Engineer: The target is a glutaredoxin from Candidatus Nanohalobia: MSEEIEVFTTPTCPYCTKIKKWLDENNHSYKEHNVGEDKEQAKRMIQRTGQRGVPQTFIGDETVLGFQPDKIEKAIQKEIES

The starting binder is an antibody Fv: VH: QVQLQQSDAELVKPGASVKISCKASGYDAKYVVMHWVKQKPEQGLEWIGYILIDNGNAKYNEKFKGKATLTADKSSSTAYMQLNSLTSEDSAVYFCKMLPIDYWGQGTTLTVSS VL: DIVMTQSQKFMSTSLGNRVSVTCKASQNIGIALAWFQQKPGQSPKTLIYSASIRHSGVPDRFTGSGSGTDFTLTINNVQSEDLAEYFCQQEYSSTYTFGGGTKLEIK

Predicted structure:
């Protein structure tokens, strides 16, 4: 089964828009958390990574900070192979 | 409500170690991420690292590896920073800063003097 | 490390004026930028995060703008209590870095 991908974003974040577009173009489904509105998801994000800057992408037990599609791709492949 | 209380100022000799504490109150310790920041007189701010109070996982600025050791006590909601092999370059005010609420402690002045 | 540059170390202004503090990142950091105020003898206080979002309790005369590499903190209707040093910080990378600071003086 594929792992759920979660993306933590804010509405005015250009890199958040880019990462969602990249995920769509590469046929990866994901759940989006707007951390400007959803304070519980903001807490969960910060508790896991220690940082509040967006975007952040959770792939299983892996986390990727910022717009780093190569790292996201590697993390997705790792979850598929496990 | 939410408060950060740091330990008192320290005057120590070169070569010693010191342990600075930062207690968070009024917030669930499970969610506290404690950052540490150094400020020397007439200089800017320097990020040291952070620690997750819940499980003690820490991340460090490479410049401070070996100098600083971060630990935490979840039951008291307290983060600690130990500074080793002190020199005059370590004389500074040290701040803790918590997330997600984004509060700063009052600062702990460390003076390393012979 | 991402270098944060505040090109003006000192700025002087008068009550009621508008002043702009600038900060430049050595690489694109999106909107992952915070602004802090430090009054003499005090700890820093967070003013702005995510480039433009005011922290709770910060007066609306403080505004943040910019994205990418160039960021501005604007203080409208400067008050006497705005005498402080202002720092930017990038929150994009795993190693946080601060600008060198800008001291604002009120004539």
């Amino acid at each position: 089964m594929s792992e759920e991908i979660e993306v933590f974003t804010t509405p005015t974040c250009p890199y958040c828009t880019k990462i969602k577009k990249w995920l769509d173009e590469n046929n990866h489904s994901y759940k989006e958390h707007n951390v400007g509105e959803d304070k519980e998801q903001a807490k969960r994000m910060i508790q896991r990574t220690g940082q509040r800057g967006v975007p952040q992408t959770f792939i299983g037990d892996e986390t990727v900070l910022g717009f780093q599609p190569d790292k996201i791709e590697k993390a997705i492949q790792k979850e598929i192979e496990s | 409500q939410v408060q950060l209380q740091q330990s008192d100022a320290e005057l120590v000799k070169p070569g010693a170690s010191v342990k600075i504490s930062c207690k968070a109150s009024g917030y669930d310790a499970k969610y506290v991420v404690m950052h540490w920041v150094k400020q020397k007189p007439e200089q800017g701010l320097e990020w040291i690292g952070y620690i997750l109070i819940d499980n003690g996982n820490a991340k460090y600025n490479e410049k401070f590896k070996g100098k600083a050791t971060l630990t935490a006590d979840k039951s008291s909601s307290t983060a600690y920073m130990q500074l080793n092999s002190l020199t005059s370059e370590d004389s500074a005010v040290y701040f803790c800063k918590m997330l997600p609420i984004d509060y700063w402690g009052q600062g702990t002045t460390l003076t390393v003097s012979s | 490390d991402i270098v944060m540059t505040q090109s003006q170390k000192f700025m002087s202004t008068s009550l009621g004026n508008r002043v702009s503090v600038t900060c430049k990142a050595s690489q694109n950091i999106g909107i992952a930028l915070a602004w802090f105020q430090q009054k003499p003898g005090q700890s820093p206080k967070t003013l702005i995060y995510s480039a433009s979002i005011r922290h709770s309790g910060v007066p609306d005369r403080f505004t943040g703008s910019g994205s990418g590499t160039d960021f501005t903190l604007t203080i409208n209707n400067v008050q006497s209590e705005d005498l402080a040093e202002y720092f930017c910080q990038q929150e994009y990378s795993s190693t946080y870095t601060f600008g060198g600071g800008t001291k604002l003086e009120i004539k």

Where does it sit?

Analyst: VH faces the target helix carrying K43, I46 and Q47, while VL reaches target C13, Y15, G66 and F67. Both meet the target loop containing G50, Q51 and R52. Numbering runs sequentially along each chain. The complexes are modelled, and every binding outcome is a prediction from them, not a measurement.

Engineer: Would dropping VL E91P mean missing a better binder?

Analyst: No, it's predicted to bind about the same, so the start remains the running best. This CDR-L3 glutamate lies against target R52 and forms a salt bridge with it. Proline instead makes a backbone hydrogen bond to target T12. The pose changes too, so the tie says little about the salt bridge's worth.

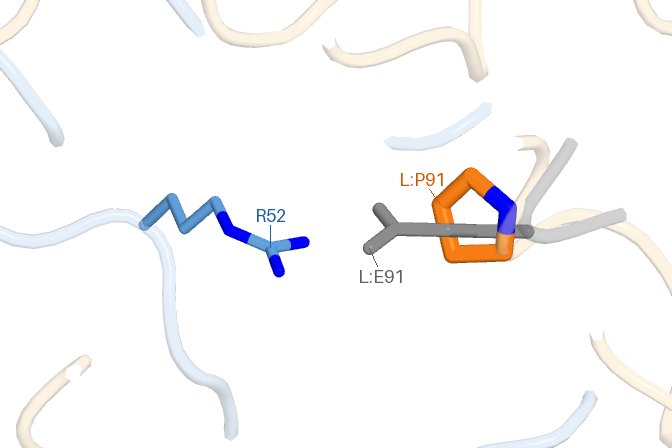
VL E91P near target R52, with the old binder laid onto the new pose, the old side chain gray, the new one orange and the target blue. Dashes in these pictures mark polar contacts in a single prediction; some don't hold up in repeat predictions, and the text doesn't count them.

Engineer: If VL Y96V were built, would it beat the running best?

Analyst: Yes, the prediction favors it, and it carries forward. The CDR-L3 tyrosine rests on target Q51 and hydrogen-bonds to it. Valine only grazes Q51, but VL S94 gains a backbone hydrogen bond there, so the loop may settle differently around the glutamine.

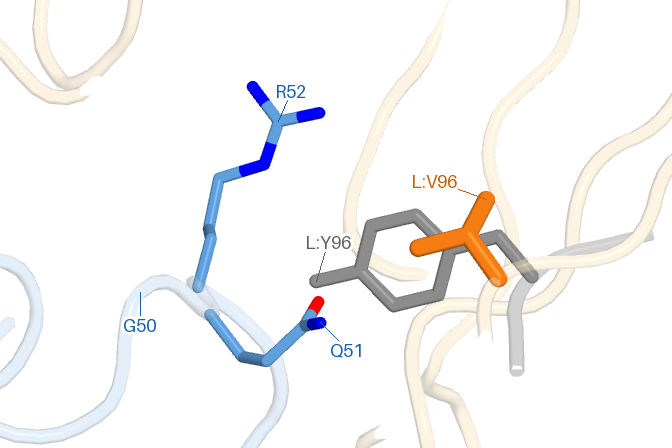
VL Y96V beside target G50, Q51 and R52.

Engineer: Suppose I introduce VL G30N. What happens to binding?

Analyst: Predicted binding stays put, so glycine stays. In CDR-L1 it hardly reaches target Y15, whereas asparagine leans on Y15 and hydrogen-bonds to the backbones of target Y15 and V54. The cost of stripping water from the amide may cancel that gain.

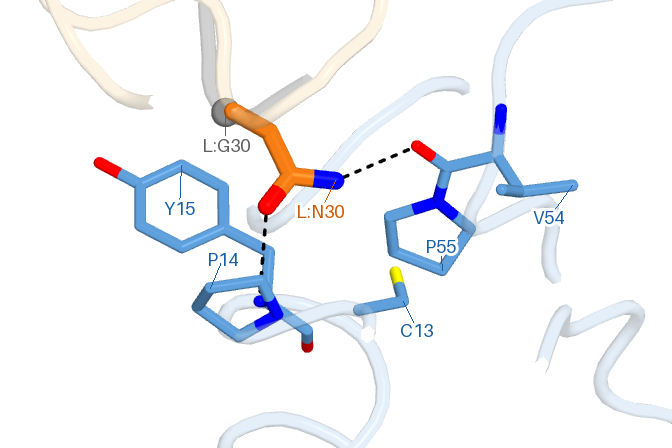
VL G30N with target C13, P14, Y15, V54 and P55.

Engineer: Tell me plainly whether VH V33A helps or harms.

Analyst: It helps predicted binding and becomes the running best. In CDR-H1, valine touches target I46 and G50, and alanine keeps only G50. VH Y50 gains contact with target Q51, VH K30 trades its backbone hydrogen bond to target Q47 for packing, and VL S94 loses its bond to Q51. Perhaps the smaller side chain eases a tight fit.

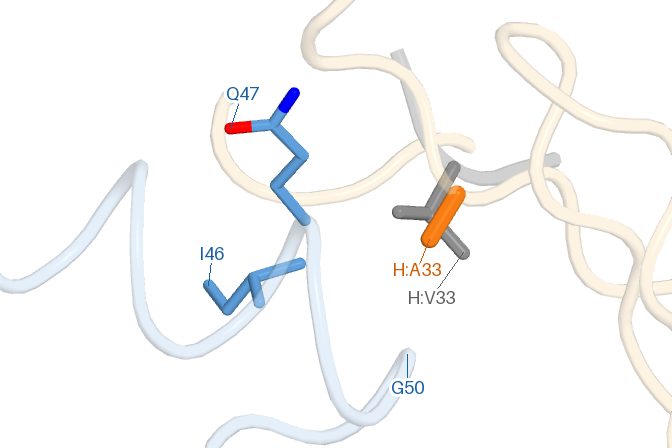
VH V33A facing target I46, Q47 and G50.

Engineer: On that background, which way does affinity move with VL G30N?

Analyst: Nowhere much, by the prediction, so it isn't kept. Asparagine again adds packing against target Y15 and bonds to the Y15 and V54 backbones. VL N28 also gains a hydrogen bond to Y15, without evident benefit.

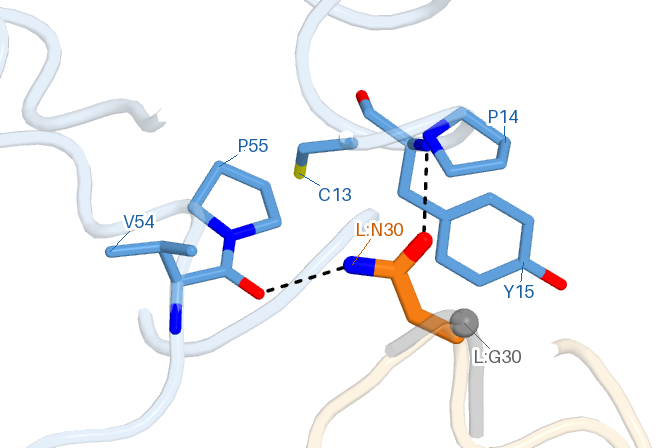
VL G30N near target Y15 and V54.

Engineer: Is VH Y27I a gain-of-affinity mutation?

Analyst: No, it reduces predicted affinity, and tyrosine stays. This CDR-H1 ring only brushes target K43, while isoleucine has no consistent target contact. So small a change hardly explains the decline, though the ring may support the loop's shape.

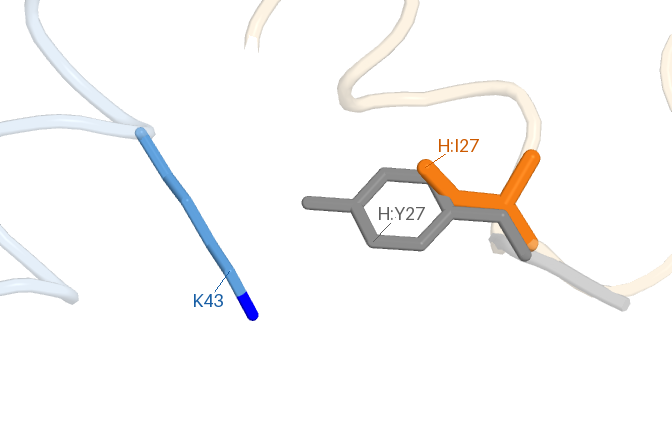
VH Y27I with target K43.

Engineer: Would I miss a better binder by skipping the mutant combining VH Y27Q, VL G30R and VL Y92F?

Analyst: No, drop it, as predicted binding falls sharply. In the running best, VH Y27 skims target K43 and VL G30 skims target Y15. VL Y92 lies against target Y15 and G66 and hydrogen-bonds to the F67 backbone. The mutant can't be placed reliably, so its contacts are unknown and no single mutation takes the blame.

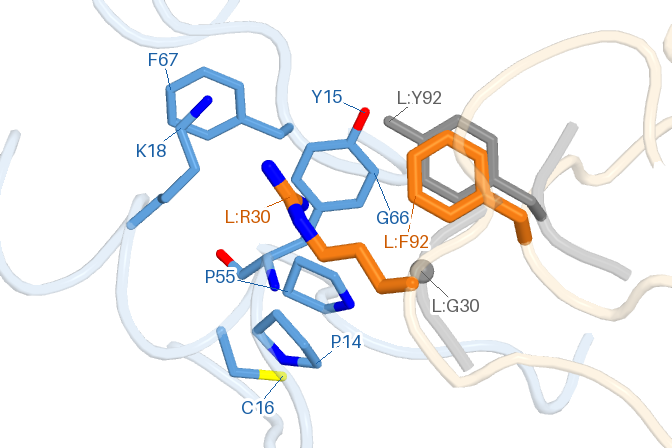
VL Y92F and VL G30R laid onto the earlier design's pose, near target Y15, K18, G66 and F67.

Engineer: Assuming VH L52I were made, would it outdo the running best?

Analyst: Probably not. They're predicted to be even, so leucine stays. From CDR-H2 it lightly touches target I46, Q47, R48 and G50, while isoleucine settles against Q47. VH K30 and VL S94 regain their backbone hydrogen bonds, but VH K30 and Y31 lose packing with target Q47, as does VH Y50 with target Q51. The exchanges seem to balance.

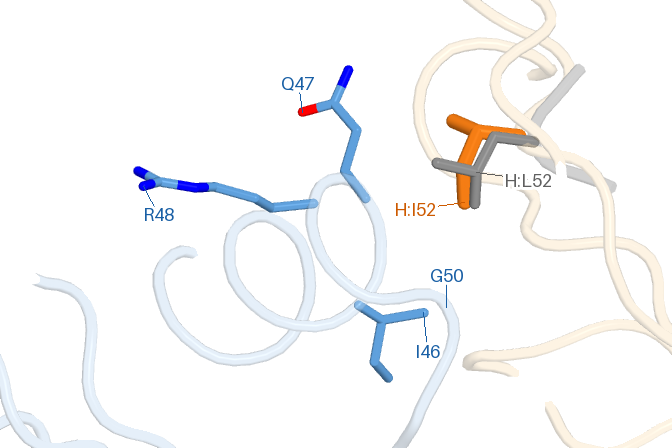
VH L52I alongside target I46, Q47, R48 and G50.

Engineer: What happens if I introduce VL Y92F alone?

Analyst: Predicted binding decreases, so tyrosine is retained. Phenylalanine still meets target Y15 but loses the G66 contact and the hydrogen bond to the F67 backbone. Only a hydroxyl is removed, which suggests that it anchors this CDR-L3 ring to the target loop.

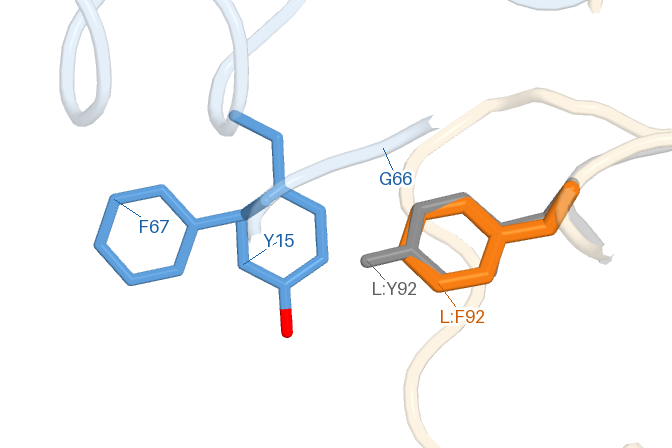
VL Y92F with target Y15, G66 and F67.

Engineer: Do VH L52Y, VL I29F and VL I31H together help or harm?

Analyst: They harm predicted binding badly, and none is kept. Beforehand, VH L52 grazes target I46, Q47, R48 and G50, VL I29 grazes target Y15, and VL I31 sits against target C13. No trustworthy pose emerges for the mutant. Three new rings might crowd the interface or distort the loops, but their effects can't be separated.

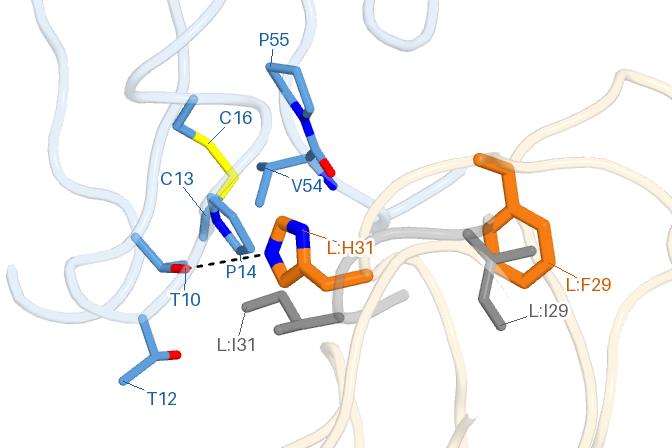
VL I31H and VL I29F near target T12, C13, P14 and V54.

Engineer: Which direction does affinity move with VH Y50H?

Analyst: Upward in the prediction, making this the running best. The CDR-H2 tyrosine covers target T49, G50 and Q51 and hydrogen-bonds to the T49 backbone. Histidine keeps that bond and packs only against G50. The smaller ring may supply the bond more comfortably in this background, though the contacts don't settle why.

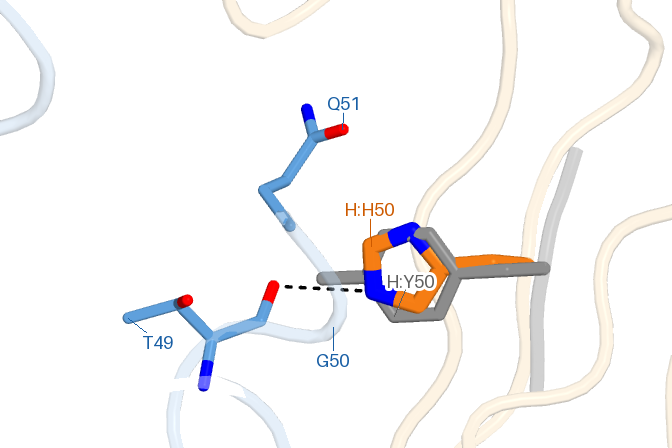
VH Y50H beside target T49, G50 and Q51.

Engineer: With that histidine present, is VL G30N an affinity gain?

Analyst: No, computed affinity is about unchanged, and glycine remains. Asparagine makes the same contacts with target Y15 and V54, while VL N28 swaps its backbone hydrogen bond to Y15 for one through its side chain.

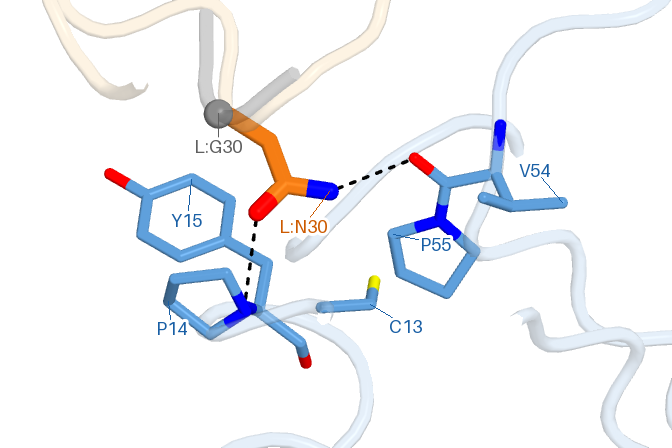
VL G30N among target C13, P14, Y15, V54 and P55.

Engineer: If I leave the mutant with VL A32S, S94F and V96W off the panel, am I missing a better binder?

Analyst: Yes, keep it. It's predicted to bind better and becomes the running best. VL W96 hydrogen-bonds to target Q51, which valine scarcely reaches. VL F94 makes a backbone bond to Q51, as serine does just before this change, and VL S32 adds a faint touch on target V54 to alanine's on G53. The indole's hydrogen bond plausibly contributes, but nothing isolates it.

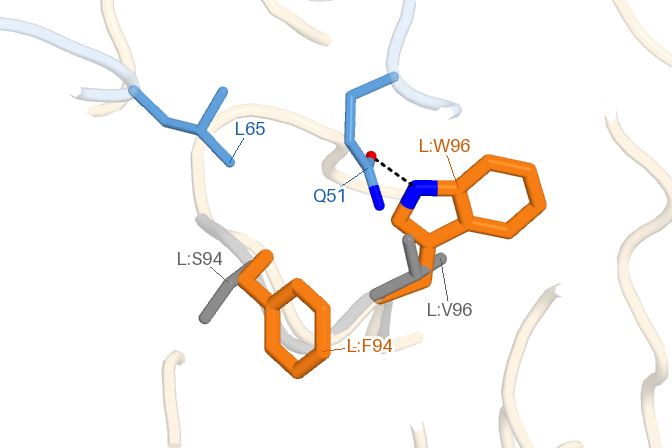
VL S94F and VL V96W with target Q51 and L65.

Engineer: If the reversion VH H50Y were built now, would it beat the running best?

Analyst: Probably not. They're modelled as even, so histidine stays. Both residues bond to the target T49 backbone and touch G50. Tyrosine adds packing against T49, and VH K30 and L52 gain a backbone bond and packing, respectively, with target Q47. Histidine's earlier advantage apparently depends on the surrounding residues.

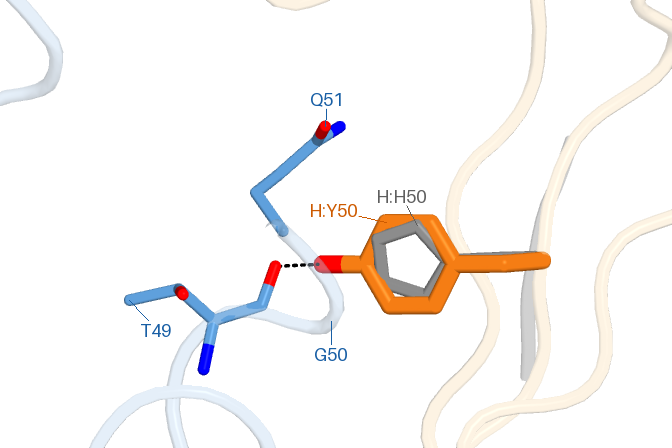
VH H50Y facing target T49, G50 and Q51.

Engineer: Say I introduce VL G30H. What does binding do?

Analyst: It's predicted to drop steeply, so glycine stays. Histidine presses against target Y15, which glycine hardly meets, but VL N28 loses its own packing there. The bonds from VL Y92 to target F67 and from VH H50 to target T49 also disappear. Since asparagine is tolerated, the bulkier ring may be pushing the binder out of alignment.

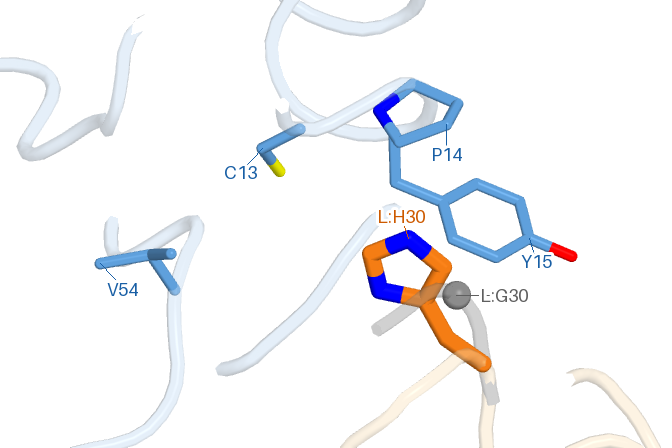
VL G30H near target C13, P14, Y15 and V54.

Engineer: Plainly, does VH D102Y help or harm?

Analyst: It harms predicted binding severely, so aspartate stays. Its salt bridge from CDR-H3 to target R52 gives way to simple packing. VH L99 loses contact with R52, and VH H50 loses its bond to target T49. VH K97 no longer sits near the like-charged R52, but any relief seems too small to replace the charge pair.

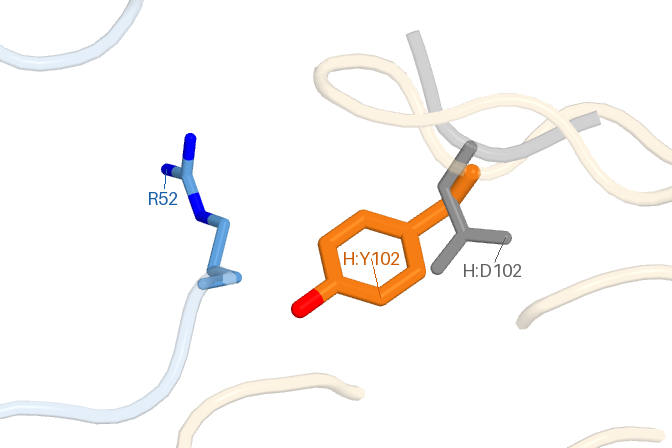
VH D102Y beside target R52.

Engineer: Which design comes out best overall?

Analyst: The one carrying VH V33A and Y50H with VL A32S, S94F and Y96W, the last reached through valine. It's predicted to bind far better than the start, with a confidently modelled interface. Its sequence is: VH: QVQLQQSDAELVKPGASVKISCKASGYDAKYVAMHWVKQKPEQGLEWIGHILIDNGNAKYNEKFKGKATLTADKSSSTAYMQLNSLTSEDSAVYFCKMLPIDYWGQGTTLTVSS VL: DIVMTQSQKFMSTSLGNRVSVTCKASQNIGISLAWFQQKPGQSPKTLIYSASIRHSGVPDRFTGSGSGTDFTLTINNVQSEDLAEYFCQQEYSFTWTFGGGTKLEIK

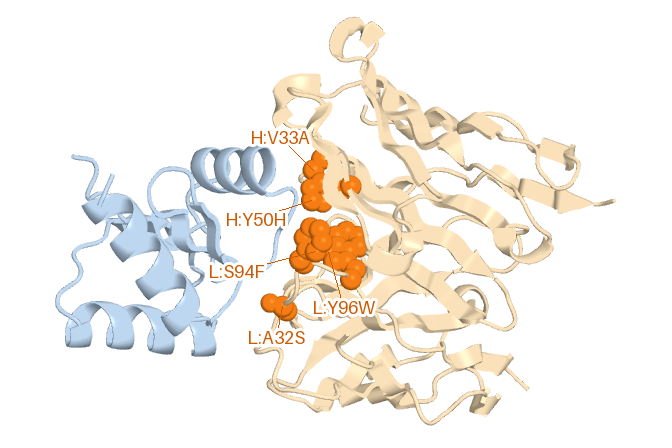
The whole final complex, with the target pale blue, the binder pale orange and side chains that differ from the start as orange spheres.

Engineer: So what does this target want from a binder?

Analyst: The predictions favor acidic partners for target R52, especially VH D102, with VL E91 also pairing in this pose and VH L99 and VL Y49 packing alongside. They favor hydrogen-bonding rings at exposed target backbone: VL Y92 at F67, VH H35 at G50, and histidine or tyrosine at VH 50 for T49. A small residue suits VH 33, opposite target G50. VL F94 and W96 engage target Q51, though they're supported only as a set with VL S32.

They disfavor replacing VH D102 with tyrosine, removing the VL Y92 hydroxyl, swapping VH Y27 for isoleucine, or putting histidine at VL 30. Glycine is enough there, since asparagine's extra contacts bring no predicted gain.